User: The target is an Ig-like domain-containing protein from ray-finned fish (Actinopterygii): MLTLLVLTSVVLLSAAPQSEAIVVYTGWERHALVGSDIRLSCSFFSWRWTSDDVTFSWSYRPDGAKDSISIFHYTNGVPYVDNKGPFRDRLEFVGNPARRDGSILIRNLDFYDNGTFTCDAKNPPDIVGRPSSVRLLVFEKNSQVPVQSQFRLV

The starting minibinder is: QKYSKKEKIFIILFFILQILYLLRQLKHLQDALDMMEEQRREEEEEDGEEGYEEYDENYYRYQQVRRQNQIVKAALAAQIILLIAFLAQ

Predicted complex (target, then binder):
Amino acid sequence: MLTLLVLTSVVLLSAAPQSEAIVVYTGWERHALVGSDIRLSCSFFSWRWTSDDVTFSWSYRPDGAKDSISIFHYTNGVPYVDNKGPFRDRLEFVGNPARRDGSILIRNLDFYDNGTFTCDAKNPPDIVGRPSSVRLLVFEKNSQVPVQSQFRLV
Amino acid sequence: QKYSKKEKIFIILFFILQILYLLRQLKHLQDALDMMEEQRREEEEEDGEEGYEEYDENYYRYQQVRRQNQIVKAALAAQIILLIAFLAQ
């Protein structure tokens, strides 16, 4: 009995996490037309069940800026959009925290929205992990018309 | 390899609990991978033929979760095999 229990415990331990307590993923780069809407996806993996205290934070660094600004925060089951930021009337939370999805929708993209968006997720007690960044490129219709449509409903 | 009835019941319950734990973790990993793969597909469609074979942080994050998923699958298979071998005795 003891030998078998030790063997099965070793098998279980070999499946233990080999990385950070939480892994956040946003992708790398997204392209969109001026005037369109875009869904910026953010997901995470964590060993634990999704906590009631799960949080998502989005920050934004415009092209050419040195510092990021906070544009969105989800905590205690409530989404908070920065009411003074560049997206105050155009940002909507479209994620599902129970499914580890902290995605946002940005409506009516402007050429000056180019920049880097960073998502950070915490699933207490799993809070150790790096934020993930995605670059947004917004371009004009006639210079970006691809052979196939690349803009998806999110 | 001779076990009492009480010991056999304990061992079976121990295996069942471990298998349930691994199945839960596999679901979490699969859900995460499904989302990551959807995001990667969207990026590929936006870029057309321009492949992004960069070994950036997002690539390593995806591979981390992919490797963990494979390890959990292997551990689940091993536990099931061990349980079957135990029951065959």

All structures and binding changes here are computed by a model, not measured.

What happens on mutating the binder's glutamine 79 to phenylalanine?

Expert: Predicted binding is weaker. Gln79, in the second helix, hydrogen-bonds to the backbone of target Thr8 and rests against Thr8 and Val11. Phenylalanine cannot make that bond, which may explain the loss, though the mutant has no reliable placement. The starting design remains the baseline.

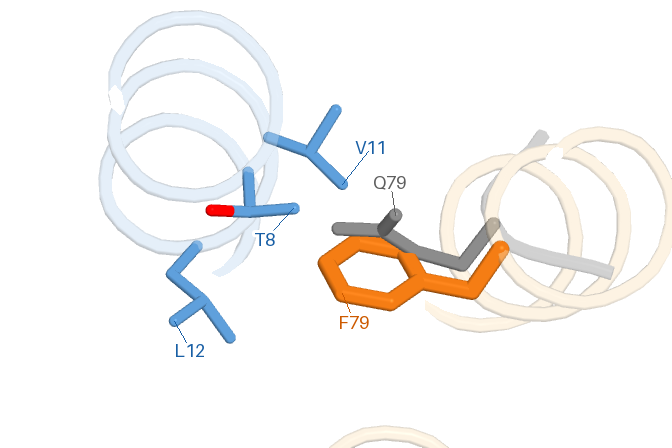
Glutamine 79 to phenylalanine near target Thr8, Val11 and Leu12, with the old side chain gray, the new one orange and the target blue. Each close-up shows one of several predicted models, with close polar atoms joined by dashes; some don't hold up in repeat predictions, and the text doesn't count them.

User: What about valine 65 to isoleucine, asparagine 69 to leucine and leucine 82 to lysine?

Expert: Computed binding goes down, so none is kept. In the second helix, Val65 touches target Val23, Asn69 has no steady partner, and Leu82 meets target Leu7. A charged lysine may suit that greasy neighbor poorly, but the new pose is uncertain and no single mutation can be blamed.

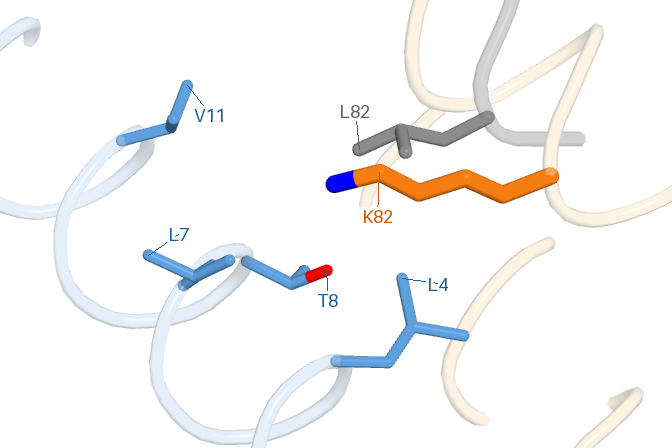
Leucine 82 to lysine, with target Leu4, Leu7, Thr8 and Val11.

User: And glutamate 46 to aspartate with aspartate 47 to isoleucine?

Expert: Predicted binding is much stronger, and this becomes the baseline. Both sit at the end of the first helix. Asp46 keeps the salt bridge to target Arg30 and adds a hydrogen bond from its own backbone to target His31. The old Asp47 bonded to His31 but lay near target Glu29, another negative charge. Ile47 instead lies against Trp28, Glu29 and His31. Relieving that repulsion plausibly helps, though the two mutations cannot be separated here.

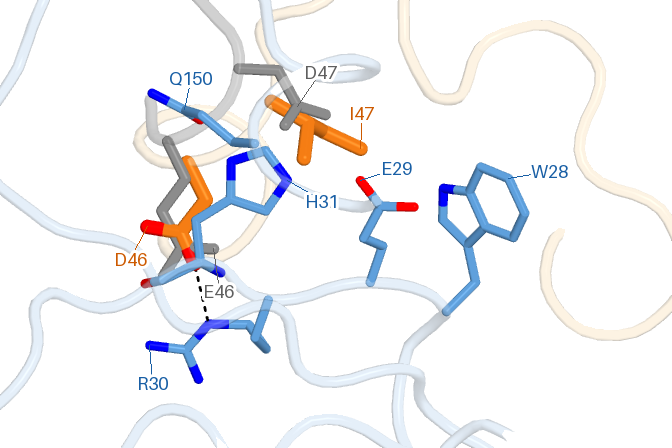
Glutamate 46 to aspartate and aspartate 47 to isoleucine, with target Trp28, Glu29, Arg30 and His31.

User: How does alanine 32 to phenylalanine do with glutamine 64 to glutamate?

Expert: The pair weakens predicted binding and is dropped. Ala32, in the first helix, touches only target Phe45, while the new ring also reaches Val23, Tyr25, Ser43 and Phe44. However, binder His28, Leu29 and Met35 each lose a contact, perhaps displaced by its bulk. In the second helix, Glu64 gives up glutamine's hydrogen bond to target Ser19, so either mutation could be responsible.

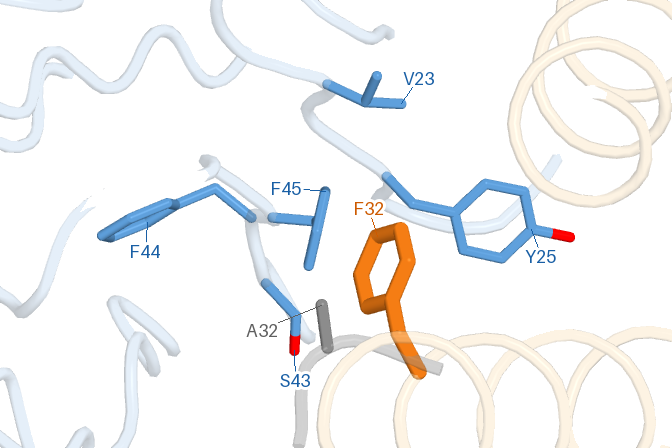
Alanine 32 to phenylalanine, with target Val23, Tyr25, Ser43, Phe44 and Phe45.

User: Suppose we mutate alanine 32 to leucine and leucine 82 to arginine?

Expert: Computed binding falls sharply, and the baseline stands. Leucine adds bulk where Ala32 meets target Phe45, and arginine puts a charge where Leu82 meets target Leu7. Either could be a poor fit, but the model cannot place this design with confidence.

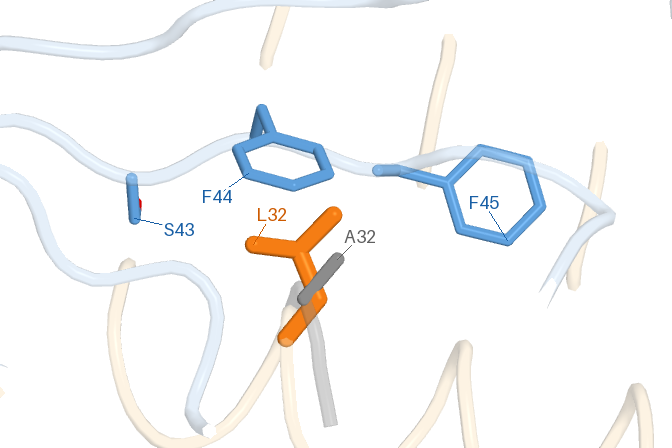
Alanine 32 to leucine, with target Ser43, Phe44 and Phe45.

User: What comes of glutamate 43 to proline and isoleucine 47 to valine?

Expert: Predicted binding is far weaker, so both are discarded. Binder Glu43 lies against target Gly27 and Trp28 and hydrogen-bonds to the backbone of Trp28 and Glu29. Proline would remove those bonds and could bend the first helix, while valine offers less surface to Trp28, Glu29 and His31. With no dependable pose, these remain inferences.

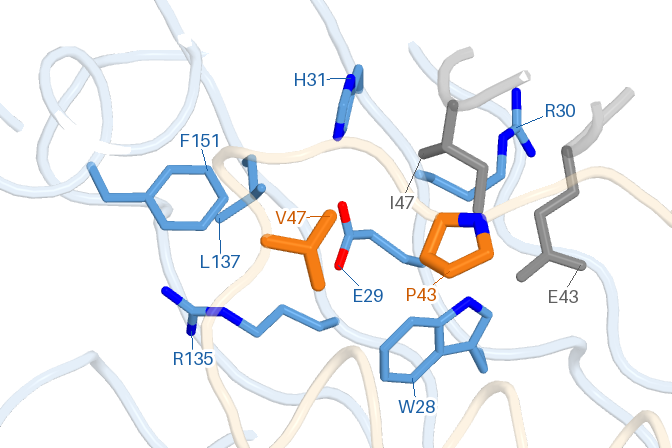
Glutamate 43 to proline and isoleucine 47 to valine, laid onto the baseline's pose near target Trp28, Glu29, Arg30 and His31.

User: And arginine 61 to phenylalanine?

Expert: This mutation alone causes a large drop in computed binding and is not kept. From the second helix, Arg61 hydrogen-bonds to the backbone of target Val24, Arg130 and Pro131, and touches Val23 and Ser132. The mutant's pose is unresolved, but phenylalanine can form none of those bonds. They seem to outweigh any repulsion from Arg130.

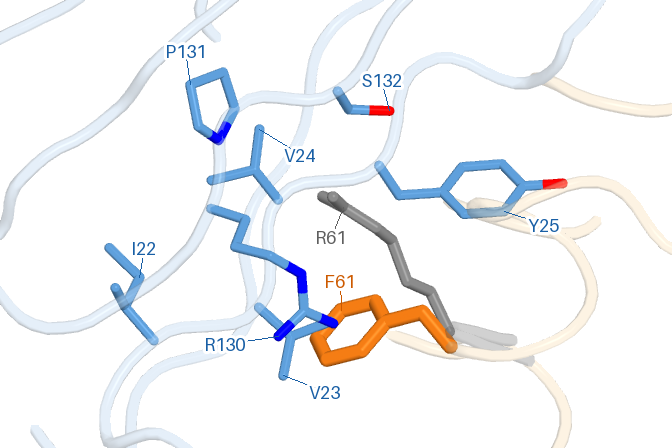
Arginine 61 to phenylalanine, laid onto the baseline's pose near target Val23, Val24, Arg130, Pro131 and Ser132.

User: What about glutamate 7 to proline, isoleucine 11 to proline and alanine 32 to glutamate?

Expert: Predicted binding is much weaker, leaving the baseline unchanged. Binder Glu7 grazes target Met1, and Ile11 touches Met1 and Leu4. Two prolines probably disrupt the first helix, and Glu32 would bring a charge up to target Phe45. No trustworthy pose emerges to distinguish these effects.

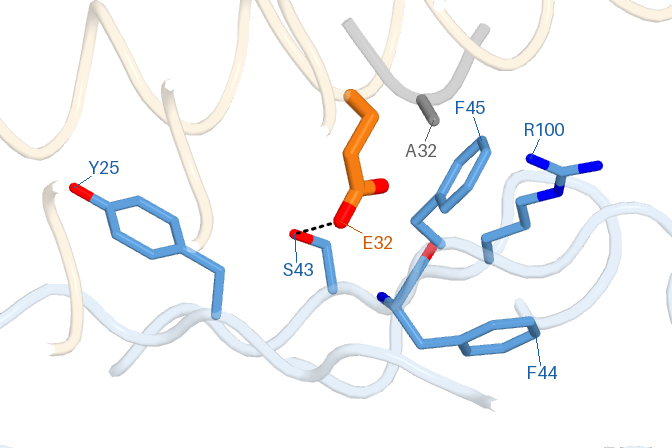
Alanine 32 to glutamate, with target Tyr25, Ser43, Phe44, Phe45 and Arg100.

User: How about aspartate 46 to glutamate with glutamine 64 to glutamate?

Expert: Computed binding goes down steeply, and neither is kept. Glu46 retains the salt bridge to target Arg30 but fits less closely against it and loses the extra backbone bond to His31. Glu64 again lacks the bond to target Ser19. The earlier design containing Glu64 suffered less, hinting that the shorter acid matters at binder position 46.

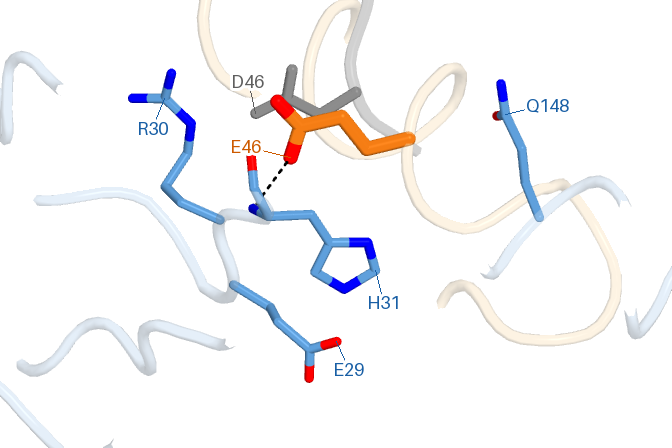
Aspartate 46 to glutamate, with target Glu29, Arg30 and His31.

User: What does arginine 24 to valine do?

Expert: Predicted binding is stronger, giving a new baseline. Arg24, in the first helix, only brushes target Trp47, Arg48 and Trp49, and valine just brushes Trp49. The contacts do not explain the gain, although removing a positive charge near Arg48 may help.

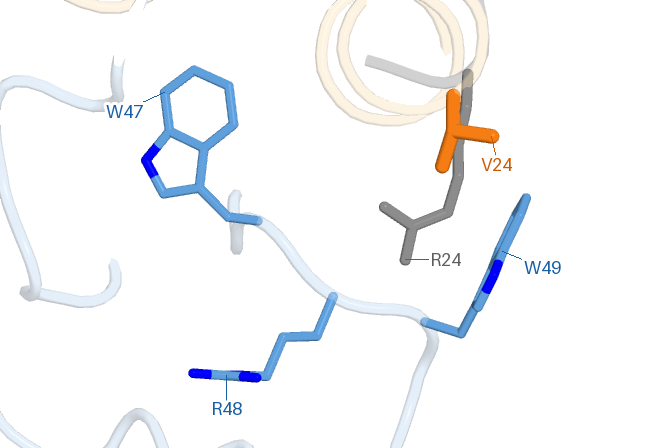
Arginine 24 to valine, with target Trp47, Arg48 and Trp49.

User: And tyrosine 52 to glutamate with asparagine 58 to tyrosine?

Expert: Computed binding drops a long way, so the baseline holds. Binder position 52, in the connecting loop, has no steady target contact either way. Asn58, in the second helix, hydrogen-bonds to target Ser132 and the backbone of Thr26 and Gly27. Tyrosine reaches Trp28 and bonds to the Ser133 backbone, but forfeits those original bonds. That trade is a plausible cause, though Glu52 may contribute.

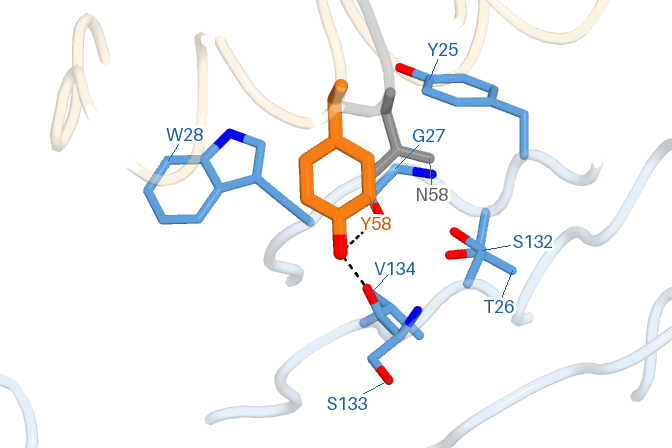
Asparagine 58 to tyrosine, with target Tyr25, Thr26, Gly27, Trp28, Ser132 and Ser133.

User: What about alanine 32 to phenylalanine by itself?

Expert: Predicted binding is weaker, and alanine stays. The ring adds target Val23, Ser43 and Phe44 to the existing Phe45 contact, but binder His28 loses target Trp47 and Arg48, and binder Met35 exchanges target Asp101 for Tyr25. A large side chain here seems to cost its neighbors more than it gains.

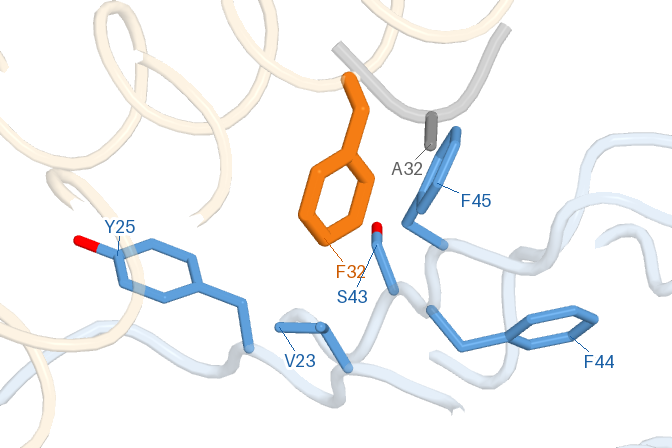
Alanine 32 to phenylalanine, with target Val23, Tyr25, Ser43, Phe44 and Phe45.

User: How do histidine 28 to leucine and isoleucine 71 to arginine fare?

Expert: Computed binding goes up, and both join the baseline. Like histidine, Leu28 nestles against target Trp47, Arg48 and Trp49. The side-chain hydrogen bond to target Arg100 gives way to one from the binder's backbone. In the second helix, Ile71 touched target Ala15, whereas arginine only skims Ser14, Ala15 and Gln18. Leucine may suit the tryptophans better, but its effect is not isolated.

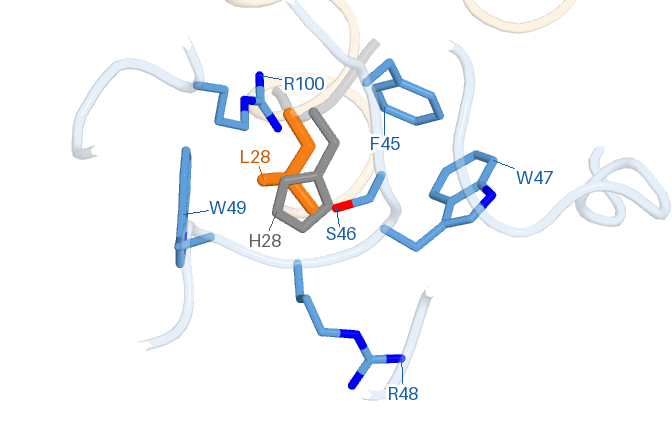
Histidine 28 to leucine, with target Phe45, Trp47, Arg48, Trp49 and Arg100.

User: What about glutamine 39 to isoleucine, asparagine 58 to glutamine and arginine 71 to glutamate?

Expert: Together they make predicted binding stronger and are carried forward. Ile39, in the first helix, loses hydrogen bonds to target Tyr25 and Ser43 but stays against Tyr25 and Ser41. Gln58 keeps the bonds to target Thr26, Gly27 and Ser132, loses one to Ser133, and gains contact with Trp28. Glu71 hardly reaches target Ala15. Unlike tyrosine, glutamine at 58 extends to Trp28 while preserving most of the bonding, which may help, but the credit cannot be divided.

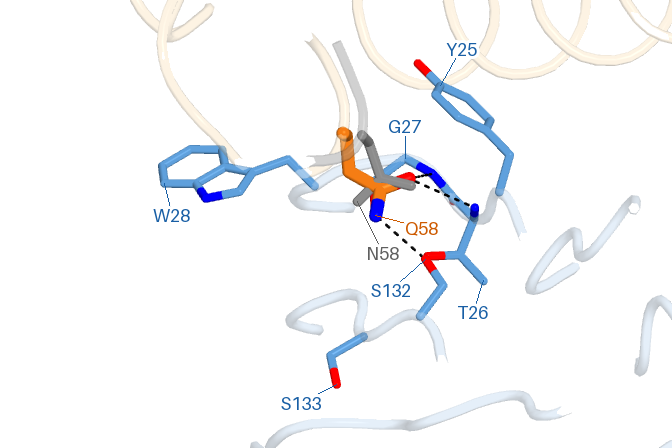
Asparagine 58 to glutamine, with target Tyr25, Thr26, Gly27, Trp28, Ser132 and Ser133.

User: And phenylalanine 14 to histidine with leucine 33 to isoleucine?

Expert: Computed binding is essentially unchanged, so the baseline stays. In the first helix, Phe14 rests on target Leu5, while histidine only grazes Ser9. Position 33 has no steady target contact with either residue. Binder Glu42 gains a salt bridge to target Arg39, perhaps offsetting the lost contact.

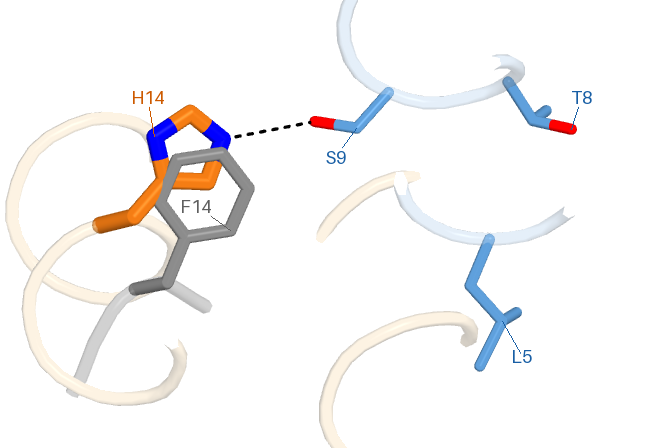
Phenylalanine 14 to histidine, with target Leu5, Thr8 and Ser9.

User: Which design is best overall, and what does this target want from a binder?

Expert: The best carries Val24, Leu28, Ile39, Asp46, Ile47, Gln58 and Glu71. Its modelled interface is confident, and its predicted binding is far stronger than at the start: QKYSKKEKIFIILFFILQILYLLVQLKLLQDALDMMEEIRREEEEDIGEEGYEEYDEQYYRYQQVRRQNQEVKAALAAQIILLIAFLAQ

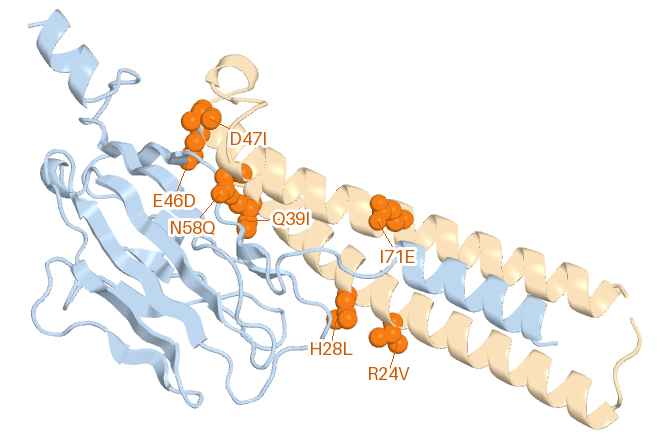
The whole final complex, with the target pale blue, the binder pale orange and the side chains that differ from the start as orange spheres.

The predictions favor polar side chains that bond to the target's backbone. The clearest are binder Arg61, reaching target Val24, Arg130 and Pro131, and binder Gln79, reaching target Thr8. Binder Glu43 and Gln58 serve the target's Thr26 to Glu29 stretch similarly, though they change only alongside other mutations.

At the end of the first helix, the favored pairing is a short acid at 46 for target Arg30 and His31, and isoleucine at 47 beside target Glu29. Medium-sized hydrophobic residues fit at binder positions 24 and 28, by target Trp47 to Trp49, and at 39, against target Tyr25. Position 32 does best as a small alanine facing target Phe45.

The predictions argue against aromatic rings at binder positions 32, 61 and 79. On evidence from combined mutations, they also discourage tyrosine at 58, prolines in the first helix, glutamate at 64, positive charge at 82, and an acid at 47.